A tryptophan in a loop of glutathione peroxidase is the landmark of this target site, where a 65-residue minibinder sits with its two helices. The structures and binding outcomes described here are all computed predictions, not measurements.

Target sequence: MHARWLTLPLLALAAATSSWAADCPALLQGSLPELRGKEQIDLCQRFAGKPLVVINTASYCGFASQFEGLEETYKDYRKQGLEMLGVPSNDFKQEDADSEKTAKVCYANYGVTFTMTKTQAVRGKDAIPMFVELARQSSAPKWNFYKYVVDRKGKVIGNFSSLTKPDDPAFRAAIDKAIASQP

Starting binder: NDENLTESDRRIMKLIAEGDKVFQVLRRLERKRRRAKRGTGSISQAELRMIEILEQILEEMKKLE

A model of the two together, with the target as the first chain:
Amino acid sequence: MHARWLTLPLLALAAATSSWAADCPALLQGSLPELRGKEQIDLCQRFAGKPLVVINTASYCGFASQFEGLEETYKDYRKQGLEMLGVPSNDFKQEDADSEKTAKVCYANYGVTFTMTKTQAVRGKDAIPMFVELARQSSAPKWNFYKYVVDRKGKVIGNFSSLTKPDDPAFRAAIDKAIASQP
Amino acid sequence: NDENLTESDRRIMKLIAEGDKVFQVLRRLERKRRRAKRGTGSISQAELRMIEILEQILEEMKKLE
Repeated sequence: MHARWLTLPLLALAAATSSWAADCPALLQGSLPELRGKEQIDLCQRFAGKPLVVINTASYCGFASQFEGLEETYKDYRKQGLEMLGVPSNDFKQEDADSEKTAKVCYANYGVTFTMTKTQAVRGKDAIPMFVELARQSSAPKWNFYKYVVDRKGKVIGNFSSLTKPDDPAFRAAIDKAIASQP
Repeated sequence: NDENLTESDRRIMKLIAEGDKVFQVLRRLERKRRRAKRGTGSISQAELRMIEILEQILEEMKKLE
């Protein structure tokens, strides 16, 4: 048996690596600016293949009461590989031009450790591509703190309104299902 | 965008907006209860009863979605 059969697996691996870059779920196309600092979050690099919760949040303290509960849920699940992404938005309430500074202070006070972006549009004609895709798979957010549970393939498997508490059993059951899903 | 919203959509958005106000009050009272349990604050029996009432209101509002 000659070394020629050892070269065929290497060529297959090269072909597999070239196709990998094209397989990112539509939900995770592109990048978003991170709330704290100057980094761009490459959504595919950060979140592809992982169970994910996406939340359109308020970006000021008076309406950020859910952050404590969301952080508690994130901490309960992060060792199981859950990622959580908060996307602040002005679409449901007017906020000051300085909303990033206000949000930064509030999130520090609540001890939020999950990933947050800078303020984005999350509904209507100006919605970012991520929220266009969330809406296509389920529905657009109708208020602050909609919770979208996304499995490892980028499929929305749960959509929970602002009225669903972060510790709600149905919300946590959807997270369990996302964690158990196949990449 | 808003011009594509149905009458039902607008009613649900108003319901959720009102529910978020209830949720904010509930979260403030829940924080107060936690501080009292740790010995770093107090909470009255009326406030504890209000937590129960607000939780019930939120559950009923979820049924109207």

Each variant is built on the best design so far, called the reference, and compared with it. Mutations are always in the binder and carry forward only when a variant becomes the new reference.

## Variant 1: Q24K

Binder Gln24, in the first helix, only grazes target Gly62, Phe63 and Ser65. Is Q24K worth synthesizing if my goal is tighter binding?

Result: Probably not; predicted binding looks unchanged. The lysine just brushes target Gly62, so this position seems to contribute little.

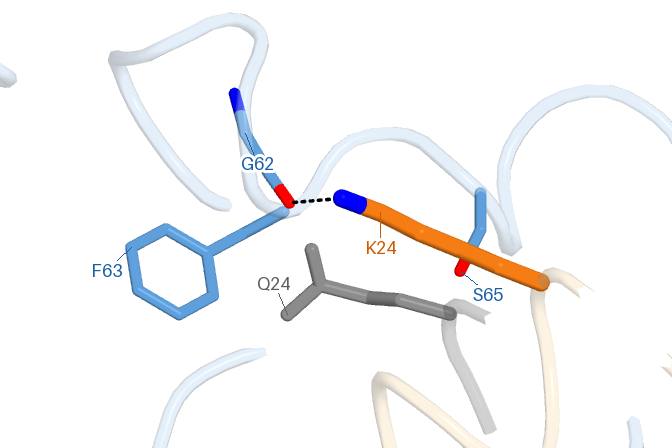
Q24K beside target Gly62, Phe63 and Ser65, with the old side chain gray, the new one orange and target residues blue. Here and below, any dashes link polar atoms that lie close in one sampled model; the text goes by what most predictions agree on, which may be fewer bonds.

## Variant 2: K62Y

Binder Lys62, in the second helix, rests against target Leu163 and forms a salt bridge with Asp168. Where does K62Y stand relative to the reference?

Result: Far behind in predicted binding. The variant cannot be placed reliably on the target. Lost charge may matter, or a rigid aromatic ring may fit poorly where a flexible chain lay.

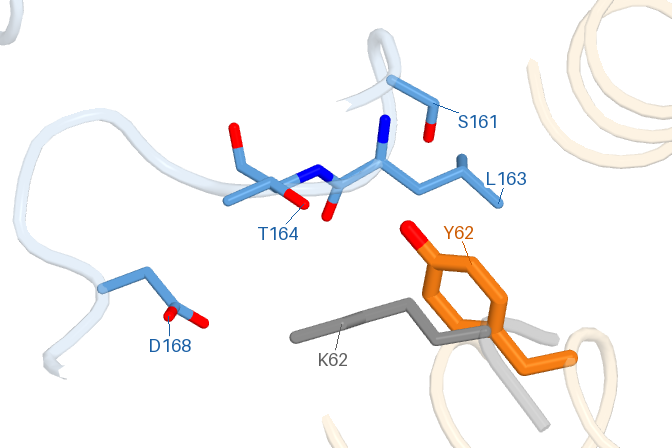
K62Y laid onto the reference pose, with target Leu163, Thr164 and Asp168.

## Variant 3: I16H

Binder Ile16, in the first helix, nestles against target Trp143, Tyr146 and Leu163. Would you keep I16H or drop it?

Result: Keep it; predicted binding improves greatly, and this becomes the reference. Histidine retains those neighbors and adds a hydrogen bond to target Tyr146. The binder shifts, and its Asp20 gains hydrogen bonds to target Gln94 and the Gly62 backbone, while its Phe23 leaves target Gln66 and Lys165 for Gly62. A compact ring that can both pack and hydrogen-bond probably suits this partly polar patch.

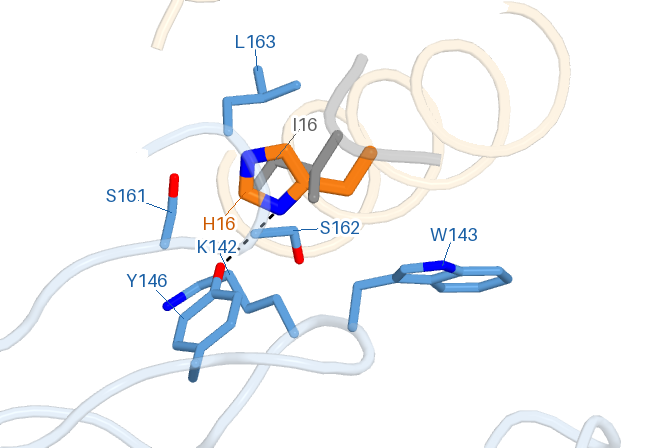
I16H among target Trp143, Tyr146 and Leu163.

## Variant 4: D2Q

Binder Asp2, in the opening loop, makes glancing contact with target Arg123. Is D2Q worth making for tighter binding?

Result: Probably not; modelled binding stays about the same. Gln2 finds no lasting partner, while binder Glu3 forms a salt bridge with target Arg123, perhaps standing in for the removed acid.

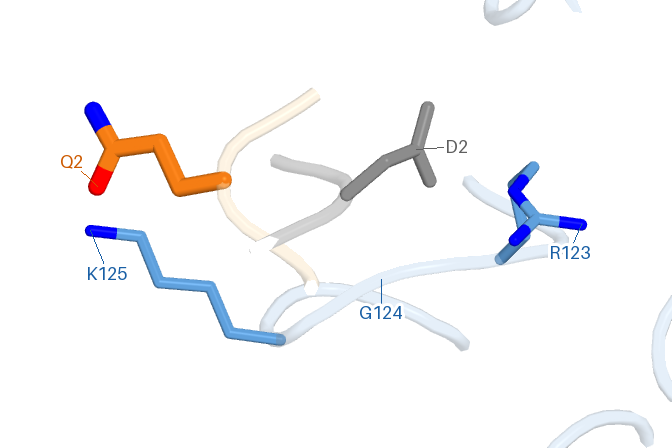
D2Q with target Arg123, Gly124 and Lys125.

## Variant 5: K62N

In the current reference, binder Lys62 leans on target Leu163. Would you tell me where K62N stands?

Result: Behind the reference, with weaker binding predicted. Asparagine hardly reaches Leu163, probably because this short, polar side chain lacks lysine's hydrocarbon stretch.

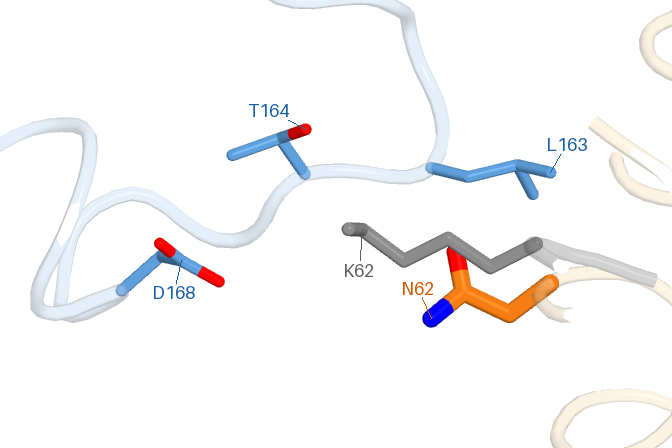
K62N with target Leu163, Thr164 and Asp168.

## Variant 6: H16W

Binder His16 touches target Trp143 and Leu163 and hydrogen-bonds to Tyr146. Should H16W be kept or dropped?

Result: Drop it; predicted binding suffers badly. Tryptophan contacts target Lys142, Trp143, Ser162 and Leu163 but loses Tyr146, and binder Asp9 and Ile12 part from target Lys142. The larger ring apparently cannot reproduce histidine's fit.

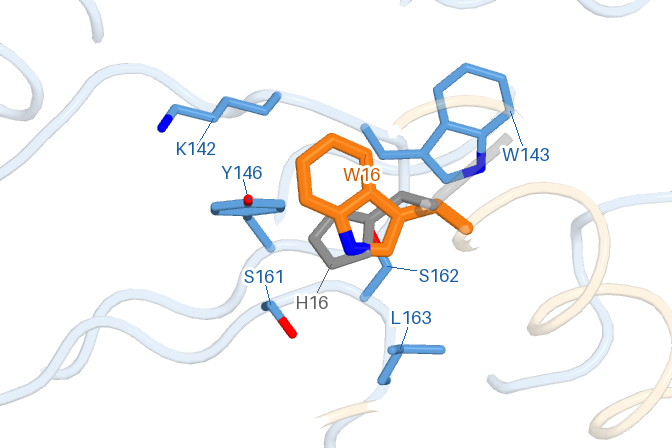
H16W with target Lys142, Trp143, Tyr146 and Leu163.

## Variant 7: R27H

Binder Arg27, in the first helix, lies against target Ser65 and hydrogen-bonds to it and to Tyr110. Is R27H worth synthesizing to tighten binding?

Result: Probably not; computed binding is about the same. Histidine keeps the Ser65 contact and the Tyr110 hydrogen bond, and binder Phe23 picks up target Lys165. Arginine's length and charge appear dispensable.

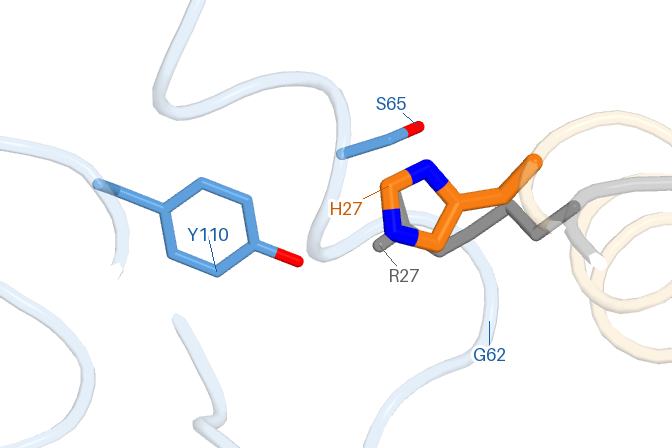
R27H with target Gly62, Ser65 and Tyr110.

## Variant 8: F23Q

Binder Phe23, in the first helix, sits against target Gly62 and Phe63. Where does F23Q rank against the reference?

Result: Far ahead in predicted binding, so it becomes the reference. Glutamine touches the same residues, and binder Arg27 now also meets target Gly62. These contacts do not explain so large a gain, though a slimmer, polar side chain may sit more comfortably beside the target's backbone.

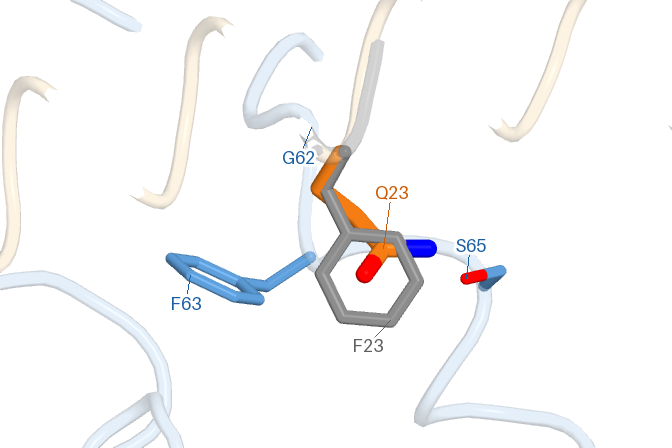
F23Q with target Gly62, Phe63 and Ser65.

## Variant 9: Q24T/R27N

Binder Gln24 rests on target Gly62. Binder Arg27 contacts target Gly62 and Ser65 and hydrogen-bonds to Tyr110 and the Cys61 backbone. Would you keep Q24T/R27N or drop it?

Result: Keep it; predicted binding improves, and both mutations enter the reference. Thr24 only skims target Gly62, while Asn27 hydrogen-bonds to that residue's backbone and to Ser65. A salt bridge between binder Asp2 and target Arg123 disappears. The short amide may suit this helical stretch of the target, but neither mutation is tested alone, so the credit cannot be divided.

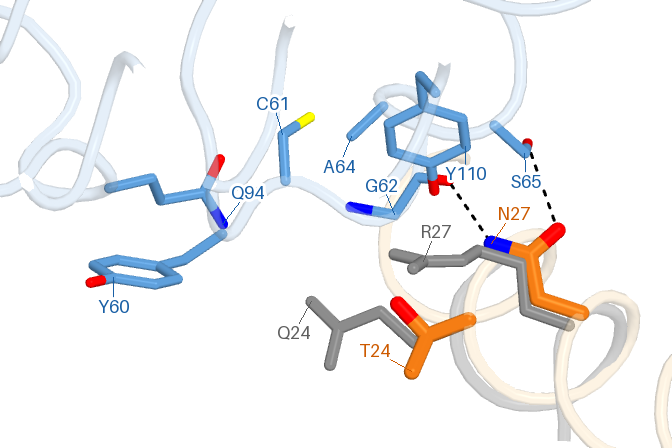
Q24T/R27N with target Cys61, Gly62, Ser65 and Tyr110.

## Variant 10: H16M

Binder His16 still lies among target Trp143, Tyr146 and Leu163, hydrogen-bonded to the tyrosine. Is H16M worth making if I want tighter binding?

Result: No, it is predicted to bind far worse. No dependable bound arrangement emerges. Methionine offers neither a ring nor a good hydrogen-bonding group, which suggests that hydrophobic contact alone is a poor substitute here.

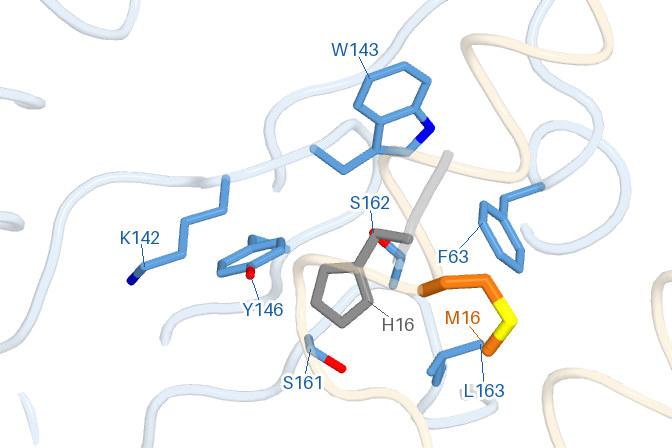
H16M laid onto the reference pose, with target Trp143, Tyr146 and Leu163.

## Variant 11: K62L

Binder Lys62 now contacts target Leu163 and Thr164 and pairs with Asp168. Where does K62L stand?

Result: Level with the reference in predicted binding, so lysine stays. Leucine holds target Leu163 without the salt bridge. Binder Glu3 gains a hydrogen bond to the target's Gly124 backbone and binder His16 gains one to Ser161, while binder Glu65 loses Leu163. Aliphatic contact may matter more than charge here, although the new bonds could be compensating.

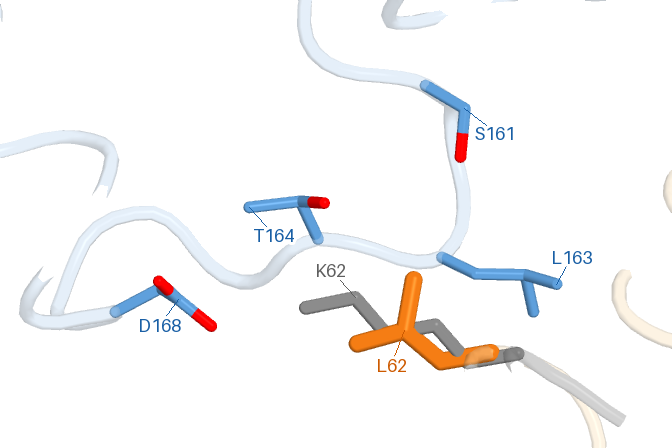
K62L with target Ser161, Leu163, Thr164 and Asp168.

## Variant 12: H16W/K62V

Binder His16 engages target Trp143, Tyr146 and Leu163, and binder Lys62 engages Leu163, Thr164 and Asp168. Is H16W/K62V one to keep or drop?

Result: Drop it; modelled binding falls sharply, and the binder's placement is uncertain. H16W alone is damaging in an earlier reference and may be enough to explain this, leaving valine's share unknown.

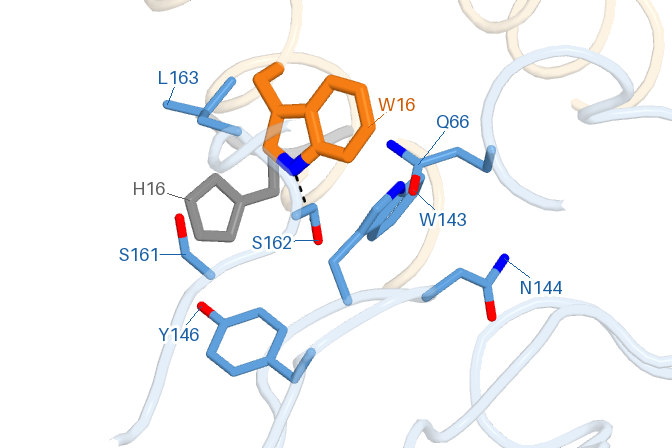
The H16W mutation with target Trp143, Tyr146 and Leu163.

## Variant 13: A17I/D20R

In the first helix, binder Ala17 touches target Trp143. Binder Asp20 fits against target Cys61, Phe63 and Trp143, hydrogen-bonding to Gln94, Trp143 and the Gly62 backbone. Is A17I/D20R worth synthesizing for tighter binding?

Result: No, it is expected to bind far worse. Ile17 still touches Trp143, but Arg20 retains only Phe63. The binder shifts, and its His16 loses the bond to target Tyr146. New links from binder Gln23 to the target's Ser162 backbone and from binder Glu30 to Lys165 do not compensate. Arginine probably cannot replace aspartate as a hydrogen-bond acceptor, though the bulkier Ile17 may also contribute.

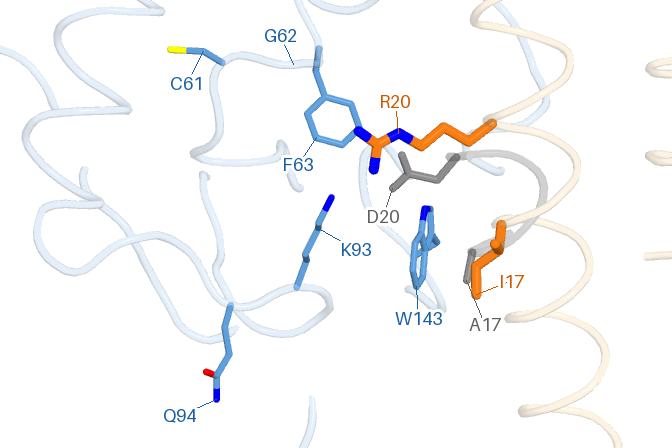
A17I/D20R with target Gly62, Phe63, Gln94 and Trp143.

## Variant 14: D20M

Binder Asp20 links target Gly62, Gln94 and Trp143 through hydrogen bonds. How does D20M compare with the reference?

Result: Far behind it in predicted binding. The prediction does not settle on a trustworthy placement. A nonpolar side chain would likely leave the target's hydrogen-bond donors without a good partner.

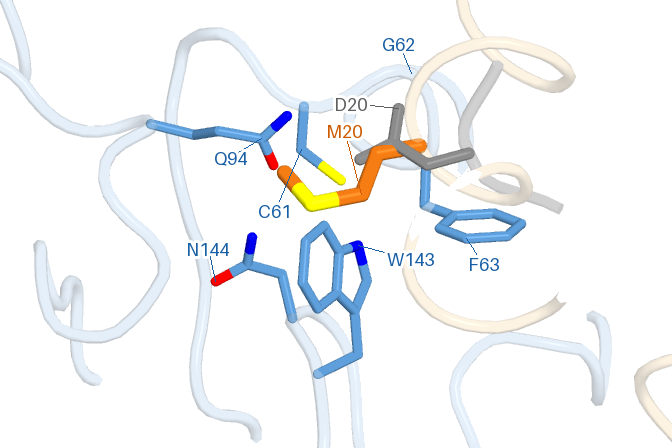
D20M laid onto the reference pose, with target Gly62, Gln94 and Trp143.

## Variant 15: Q23I/N27L

Binder Gln23 touches target Gly62 and Phe63, while binder Asn27 hydrogen-bonds to Ser65 and the Gly62 backbone. Would you keep Q23I/N27L or drop it?

Result: Drop it; predicted binding suffers. The binder moves, bringing Ile23 onto target Leu163, Thr164 and Lys165, and Leu27 onto target Ser65, Gln66 and Pro166. Binder Thr24 gains hydrogen bonds, but binder Asp20 loses those to target Gly62 and Gln94. Together, the hydrophobic replacements seem to draw the helix away from its polar partners.

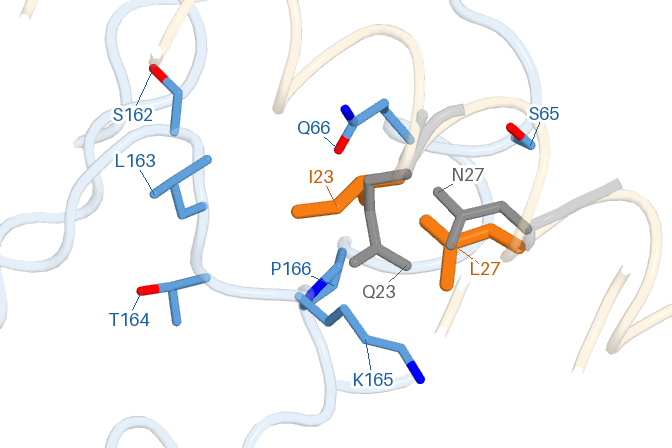
Q23I/N27L with the old binder laid onto the new pose, beside target Ser65, Gln66, Leu163 and Lys165.

## Variant 16: D20K

Binder Asp20 lies beside target Cys61 and Phe63, hydrogen-bonded to Gly62, Gln94 and Trp143. Is D20K worth making to strengthen binding?

Result: No, computed binding is far weaker. Lysine keeps only Phe63. Binder His16 loses its bond to target Tyr146, and binder Asp9 and Met13 leave target Lys142. The resemblance to A17I/D20R suggests that replacing this acceptor with a long, positive side chain is enough to disturb the wider interface.

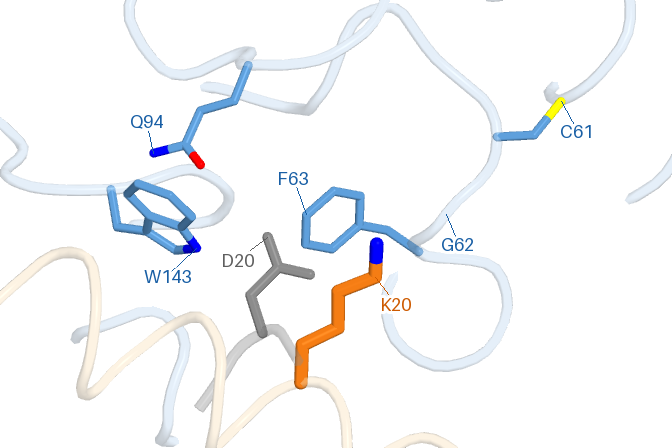
D20K with target Gly62, Phe63, Gln94 and Trp143.

## Variant 17: E65W

Binder Glu65, at the chain's end, hydrogen-bonds to target Ser161 and touches Leu163. Where does E65W stand relative to the reference?

Result: Behind it in predicted binding. Tryptophan hydrogen-bonds to target Tyr146 and rests on Ser161. Binder His16 gains contacts with target Ser161 and Ser162, while binder Lys62 loses Thr164. The contacts give no clear reason for the decline.

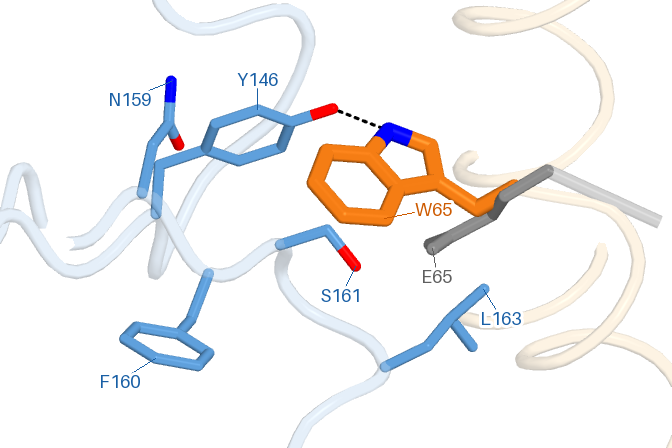
E65W with target Tyr146, Ser161 and Leu163.

## Which design ranks highest?

Variant 9, which carries I16H/F23Q/Q24T/R27N, is the best overall. It is predicted to bind far better than the start, and its interface is modelled with confidence.

Final binder: NDENLTESDRRIMKLHAEGDKVQTVLNRLERKRRRAKRGTGSISQAELRMIEILEQILEEMKKLE

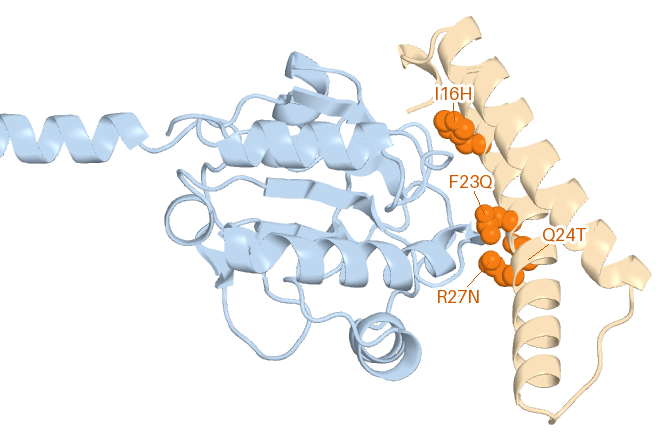
The final complex, with the target pale blue, the binder pale orange and side chains that differ from the start as orange spheres.

## What does this target want from a binder?

The predictions favor a first helix with well-placed polar groups around target Trp143, centered on binder positions 16 and 20. Position 16 does best with histidine, which fits against Trp143 and Leu163 while hydrogen-bonding to Tyr146. Position 20 does best with aspartate, which accepts hydrogen bonds from target Gln94, Trp143 and the Gly62 backbone.

Farther along the binder, glutamine is favored at 23, and asparagine at 27 in combination with threonine at 24. Binder position 62 appears to need an aliphatic stretch that reaches target Leu163, as lysine and leucine provide. Binder Asp9, Ile12 and Met13 contact target Lys142 but are never varied, and the single mutations at positions 2 and 24 make little difference.

The predictions argue against isoleucine, methionine or tryptophan at 16, positive or nonpolar side chains at 20, and phenylalanine at 23. They also disfavor a hydrophobic pair at 23 and 27, tyrosine or asparagine at 62, and tryptophan at 65.